The target is a DUF3168 domain-containing protein from Maritalea, possibly a single domain of it.

Target sequence: MNSAMKILQTALVSALASDPELTSLIGVNRIFDAPPKGVRPPYVVIARHDANRRDAQATTLSTHLIDWHIWLSQPHRSDGLVIADRLCAVVLSNTAMAGDVKLVMTRHVRTESSIDKRNGWTRILVRTQFNLDFSQE

Starting minibinder sequence: SEEEKEKKTQIKFYLSLLKKQRKYAEKKKGKLEKNVREVLASVWEKLLKVAGYLVNEEIIKKYKKKMTLKDLDKIFAPVDEVEEEYNQ

Every structure and binding outcome described here is computed rather than measured.

## Mutant 1

Y63T with A77D gives a much poorer predicted binder, with no reliable placement on the target. In the baseline, the binder's Tyr63 (helix 3) rests against target Val104 and hydrogen-bonds to target Asp133, while Ala77 (helix 4) grazes target Arg54. Threonine probably cannot match tyrosine's reach, but either swap could be responsible. Neither is kept.

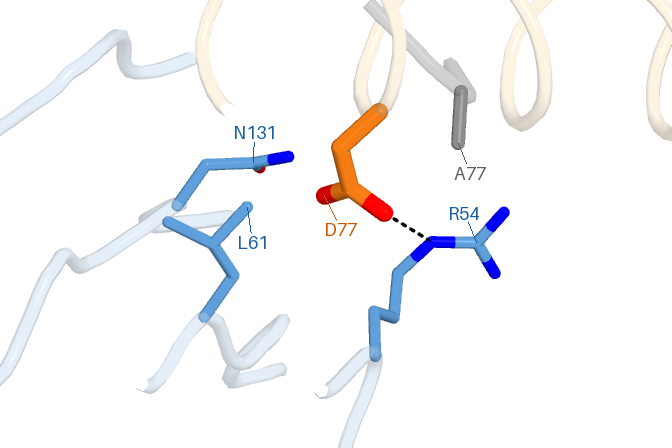
A77D near target Arg54, Leu61 and Asn131, with the old side chain gray, the new one orange and target residues blue. Each close-up shows one of several predicted models, with close polar atoms joined by dashes; the description keeps to bonds found in a majority of the models.

## Mutant 2

With Y53H and V55Q, both in the binder's loop between helices 2 and 3, the modelled interface deteriorates sharply, leaving no dependable pose. Tyr53 lies against target Met105, Arg107 and Gln129, hydrogen-bonding to the latter pair, whereas Val55 only brushes target Val104 and Met105. Losing the tyrosine is the likelier cause. Both swaps are dropped.

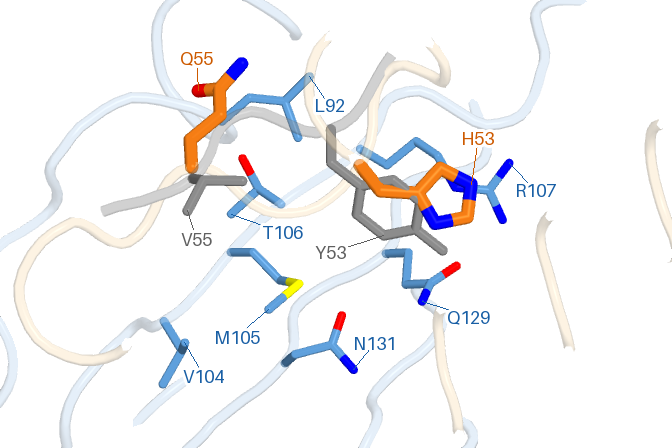
Y53H and V55Q overlaid on the baseline pose, near target Val104, Met105, Arg107 and Gln129.

## Mutant 3

V55I and I59E leave predicted binding about the same. The larger Ile55 meets target Met105, and position 59, in helix 3, moves from target Lys102 to Val104. As the pose shifts, binder Lys74 gains a salt bridge to target Asp133, but binder Tyr53 and Tyr63 lose their hydrogen bonds to target Arg107 and Asp133, respectively. Gains and losses appear to cancel, and the baseline stays.

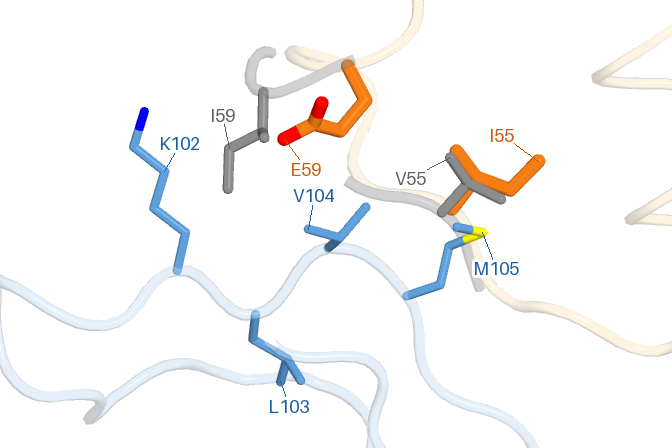
V55I and I59E beside target Lys102, Val104 and Met105.

## Mutant 4

G52W makes a far poorer predicted binder, with no credible docking. The binder's loop residue Gly52 sits at the edge of contact with target Thr106 and Arg107. Tryptophan may crowd this spot or prevent a backbone turn that glycine allows, so glycine is retained.

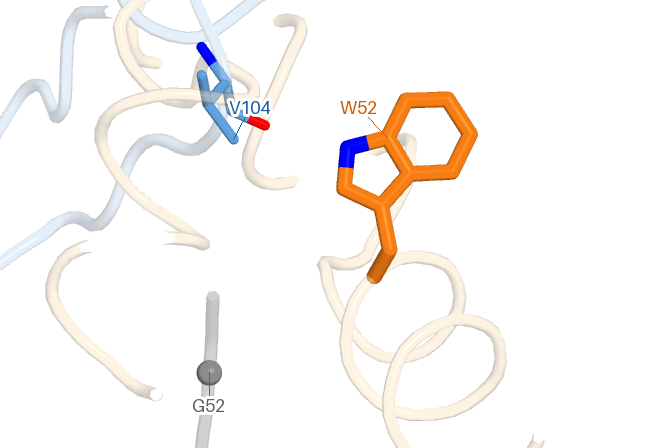
G52W overlaid on the baseline pose, with target Val104.

## Mutant 5

The swaps V55E and I59W cause the modelled interface to deteriorate severely, and the pose becomes uncertain. Glutamate brings charge to a loop position beside the target's nonpolar Val104 and Met105, while tryptophan adds bulk where Ile59 meets target Lys102. Either could be disruptive, and both are discarded.

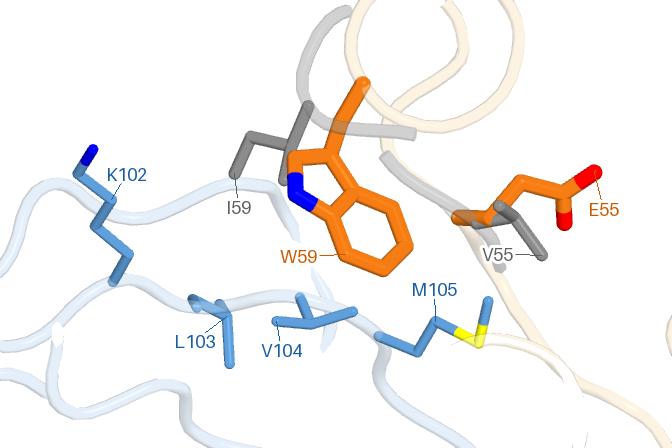
V55E and I59W near target Lys102, Val104 and Met105.

## Mutant 6

Combining I60V and I75K yields a poorer predicted binder that cannot be placed with confidence. The binder's Ile60 (helix 3) contacts target Val104, and Ile75 (helix 4) contacts target Leu61. Shortening the first and charging the second may each weaken hydrophobic packing. The baseline is unchanged.

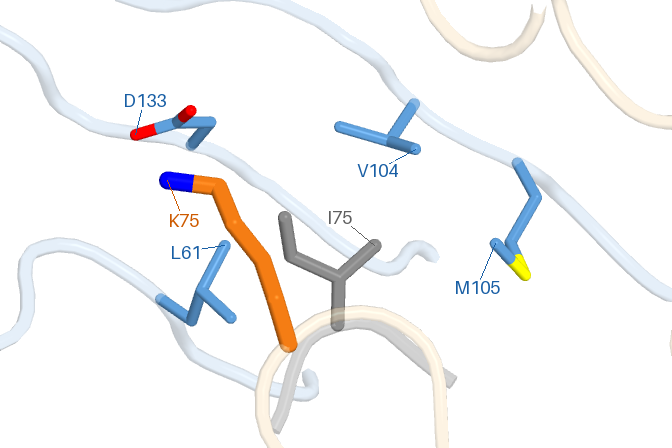
I75K near target Leu61, Val104, Met105 and Asp133.

## Mutant 7

Y53H alone is a much poorer predicted binder, again without a reliable pose. This loop swap is therefore sufficient to explain mutant 2. Histidine's smaller ring presumably cannot both cover target Met105 and reach target Arg107 and Gln129 as tyrosine's hydroxyl does. Tyr53 stays.

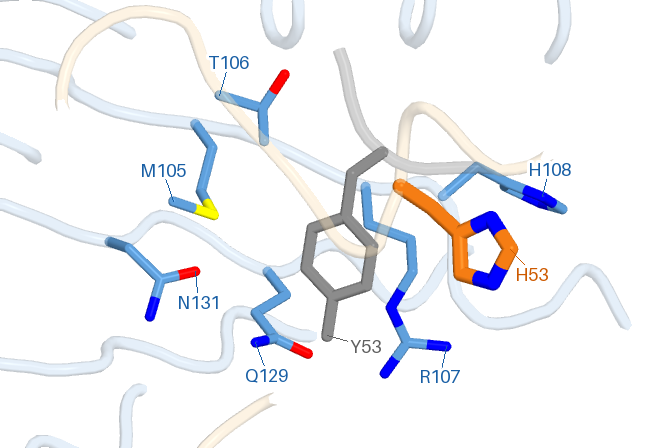
Y53H overlaid on the baseline pose, near target Met105, Arg107 and Gln129.

## Mutant 8

With I75D and E81R in helix 4, the modelled interface deteriorates greatly and no convincing pose remains. Aspartate replaces the nonpolar partner of target Leu61. Arginine puts positive charge where Glu81 skims target Arg107 and Gln129, possibly causing repulsion. The effects cannot be separated, and neither swap is adopted.

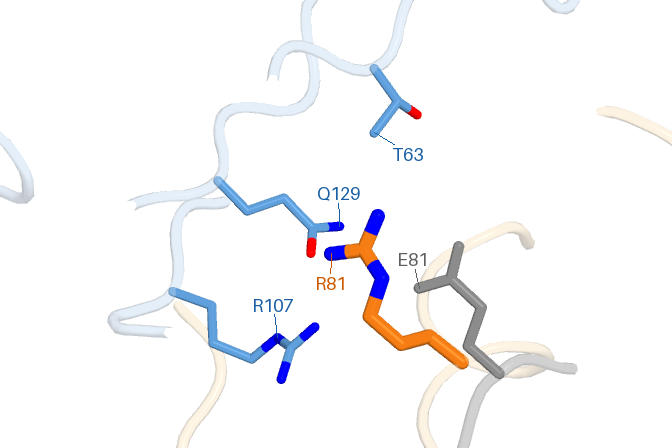
E81R overlaid on the baseline pose, with target Thr63, Arg107 and Gln129.

## Mutant 9

I59D produces a far poorer predicted binder whose placement is unresolved. Ile59, which contacts target Lys102, is retained. Since glutamate is tolerated here alongside V55I, negative charge alone is an unlikely explanation. Aspartate may be too short for the packing, or less suited to helix 3.

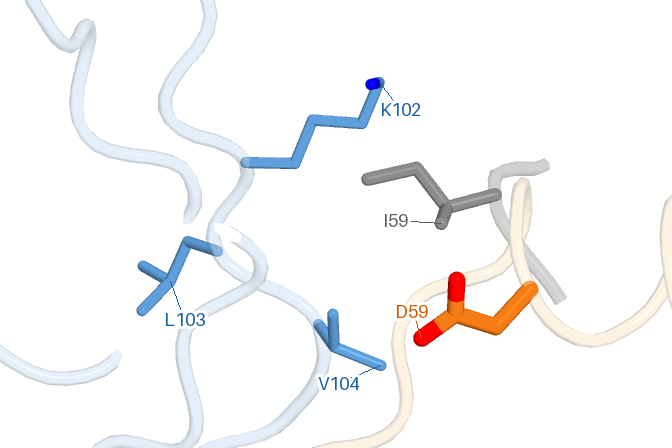
I59D overlaid on the baseline pose, with target Lys102, Leu103 and Val104.

## Mutant 10

I60L together with A77S gives a better predicted binder. Leu60 in helix 3 keeps the contact with target Val104 and extends to Met105. In helix 4, Ser77 adds a hydroxyl that hydrogen-bonds to target Arg54, and binder Asp71 gains a hydrogen bond to the backbone of target Ala58. Either swap may contribute, and both enter the baseline.

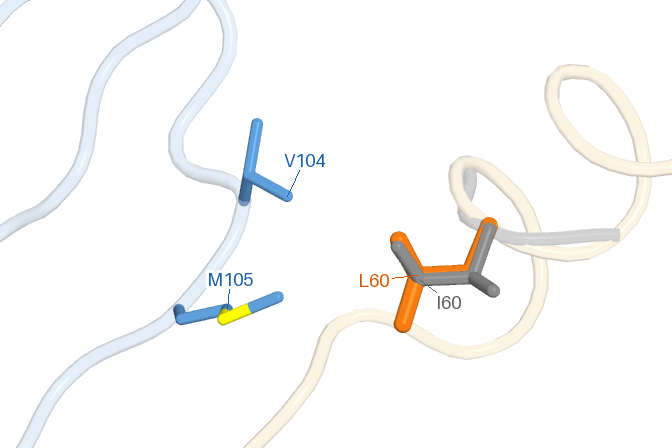
I60L beside target Val104 and Met105.

## Mutant 11

L48I and M67T cause the modelled interface to deteriorate. Ile48 in helix 2 still meets target Met105, but the short Thr67, in the loop after helix 3, loses methionine's contact with target Thr59. The pose shifts, and binder Tyr53 loses its hydrogen bond to target Arg107. A new salt bridge from binder Lys74 to target Asp133 apparently fails to compensate. Neither swap is kept.

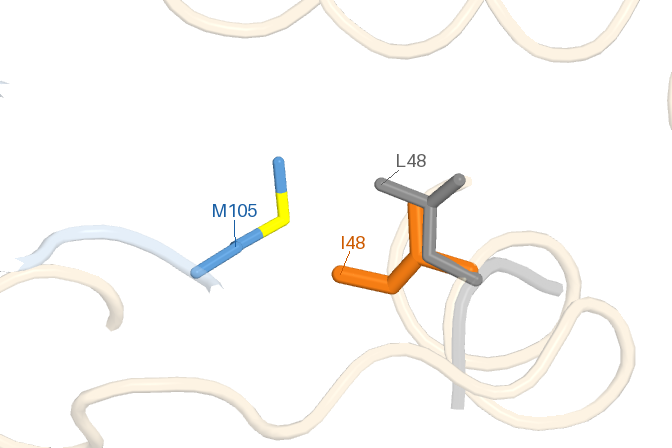
L48I beside target Met105.

## Mutant 12

D73L is a much poorer predicted binder, with no trustworthy pose, and is set aside. Asp73 in the binder's helix 4 makes no consistent contact with the target, so the contacts do not explain this result.

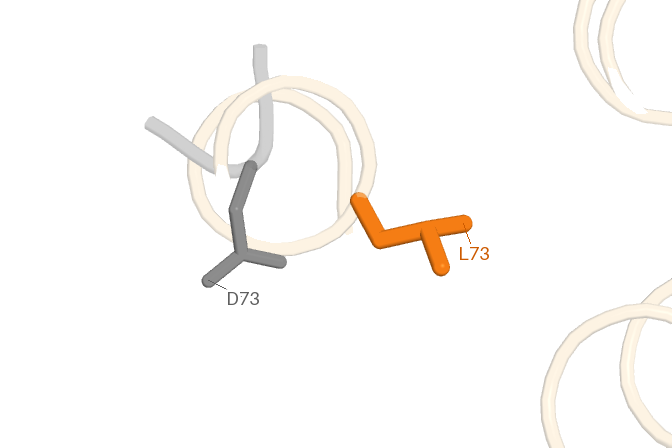
D73L overlaid on the baseline pose, with no target residue close enough to show.

## Mutant 13

With L54I, the modelled interface improves. This binder loop position keeps its contact with target Leu92 and its backbone hydrogen bond to target Thr106, and now also nestles against Thr106. Isoleucine's branching near the backbone may suit this strand-like pairing. Although binder Leu60 loses contact with target Val104 and Met105, the mutant becomes the baseline.

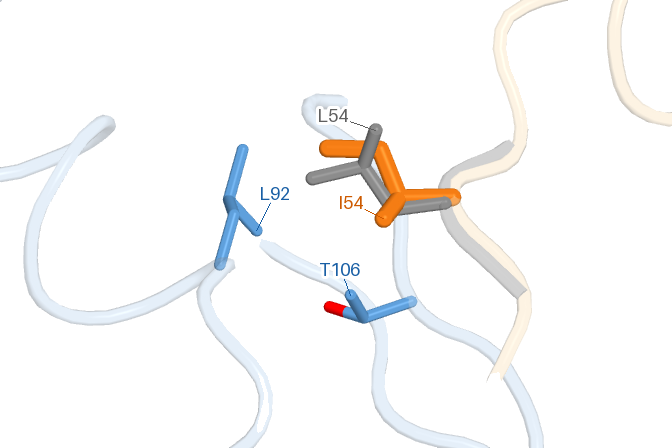
L54I beside target Leu92 and Thr106.

## Mutant 14

Predicted binding is essentially unchanged by N56I and P78V. In the loop, Ile56 keeps the backbone pairing with target Val104, but trades a hydrogen bond to the backbone of target Leu103 for packing against Leu103 and Asn94. Val78 in helix 4 engages target Met105, which proline only skims. The pose shifts and binder Ile54 leaves target Leu92, perhaps offsetting these gains. The baseline stands.

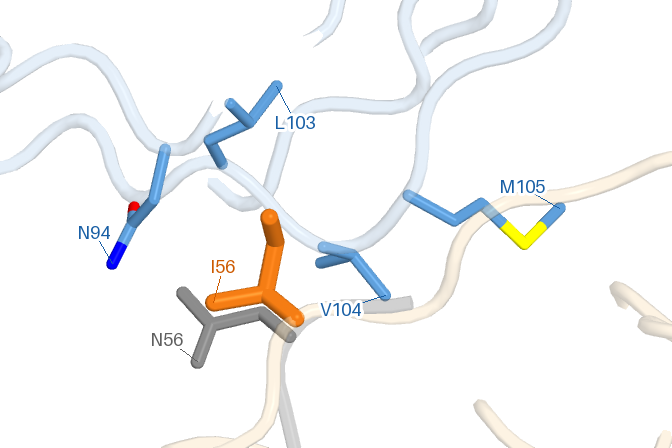
N56I beside target Asn94, Leu103, Val104 and Met105.

## Mutant 15

I54T with D71R is a poorer predicted binder. Thr54 preserves the loop's backbone bond to target Thr106 but loses the packing against Leu92 and Thr106, suggesting that branching without hydrophobic bulk is insufficient. Arg71 in helix 4 gives up aspartate's hydrogen bonds to the backbone of target Gln57 and Ala58, making only glancing contacts instead. Both swaps are dropped.

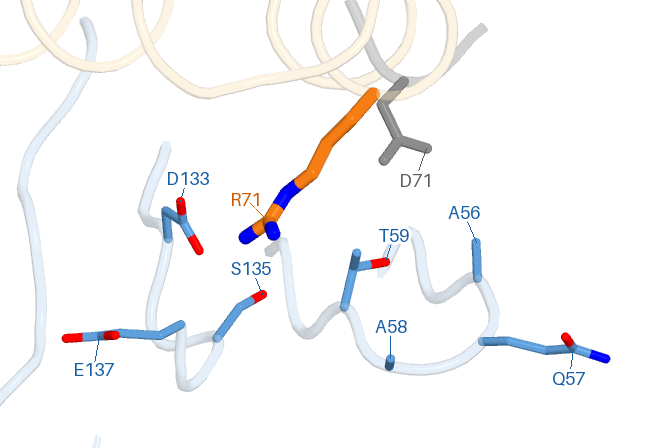
D71R near target Gln57, Ala58, Thr59, Asp133 and Ser135.

## Mutant 16

When N56I is paired with D71M, the modelled interface deteriorates sharply and no dependable pose emerges. Neither new side chain can make the hydrogen bonds of the original, Asn56 to the backbone of target Leu103 or Asp71 to that of Gln57 and Ala58. N56I is tolerated in mutant 14, which points toward D71M or the combined loss. The baseline is retained.

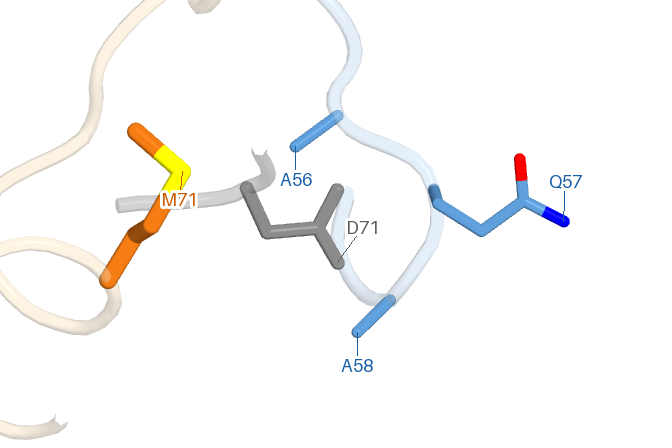
D71M overlaid on the baseline pose, with target Ala56, Gln57 and Ala58.

## Mutant 17

P78L and E81Q, both in helix 4, give a far better predicted binder. Leu78 lies against target Leu61, Met105 and Asn131, where proline makes little contact. Glu81 has no lasting partner, whereas Gln81 rests on target Arg54 and hydrogen-bonds to target Thr63 and Asn131. The pose shifts, moving binder Ile59 onto target Val104 and binder Tyr63 off it. The swaps plausibly seat helix 4 more firmly against the target's strands, though their shares are unknown. Both join the baseline.

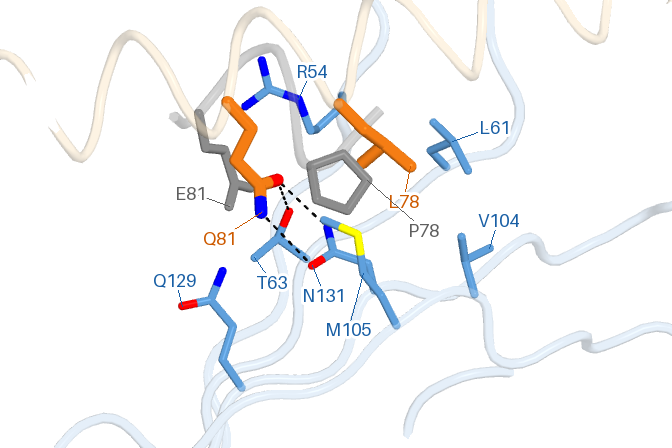
P78L and E81Q near target Arg54, Leu61, Thr63, Met105 and Asn131, with the old binder overlaid on the new pose.

## Mutant 18

R22A and K74E make a poorer predicted binder. Ala22 in helix 1 loses only a marginal contact with target Gln57. Glu74 in helix 4 still meets target Thr59 and Leu61, but replaces lysine's salt bridge to target Asp133 with a nearby like charge. That reversal is the likelier cause, and neither swap is kept.

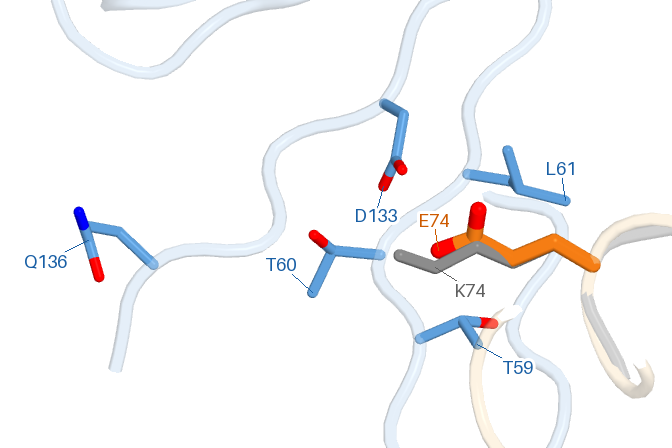
K74E beside target Thr59, Leu61 and Asp133.

## Mutant 19

E84G leaves the modelled interface about as good as before. Glycine removes the salt bridge between this helix 4 position and target Arg54, suggesting that the bridge contributes little. The baseline keeps Glu84.

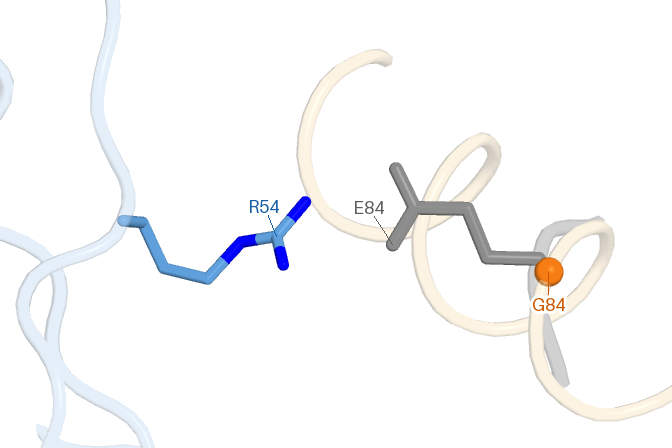
E84G beside target Arg54.

## Overall design and target preferences

The best design is mutant 17, which carries L54I, I60L, A77S, P78L and E81Q. It is a far better predicted binder than the starting design, and its interface is modelled with confidence.

Final sequence: SEEEKEKKTQIKFYLSLLKKQRKYAEKKKGKLEKNVREVLASVWEKLLKVAGYIVNEEILKKYKKKMTLKDLDKIFSLVDQVEEEYNQ

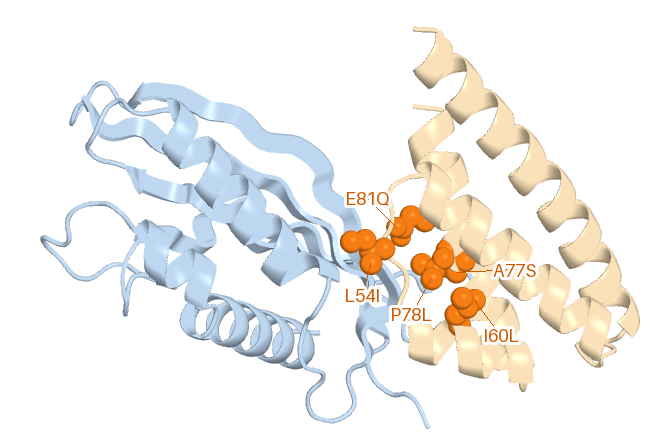
The final complex, with the target pale blue, the binder pale orange and side chains that differ from the start as orange spheres.

The predictions favor a binder loop that pairs its backbone with target Val104 and Thr106, through Asn56 and Ile54. They favor tyrosine at binder position 53 to reach target Arg107 and Gln129, and a branched hydrophobic side chain at 54 against target Leu92. Aliphatic residues at binder positions 48, 59 and 78 cover the target's nonpolar patch of Leu61, Val104 and Met105.

Along helix 4, the favored polar pairings are Lys74 with target Asp133, Ser77 with target Arg54, and Gln81 with target Thr63 and Asn131, although none is tested alone. Binder Glu85 also forms a salt bridge with target Arg107, while the bridge from Glu84 appears dispensable.

The predictions most clearly disfavor tryptophan at binder position 52, histidine at 53, aspartate at 59 and leucine at 73. Paired swaps also argue, less directly, against charge at 75, negative charge at 74 and replacing Asp71.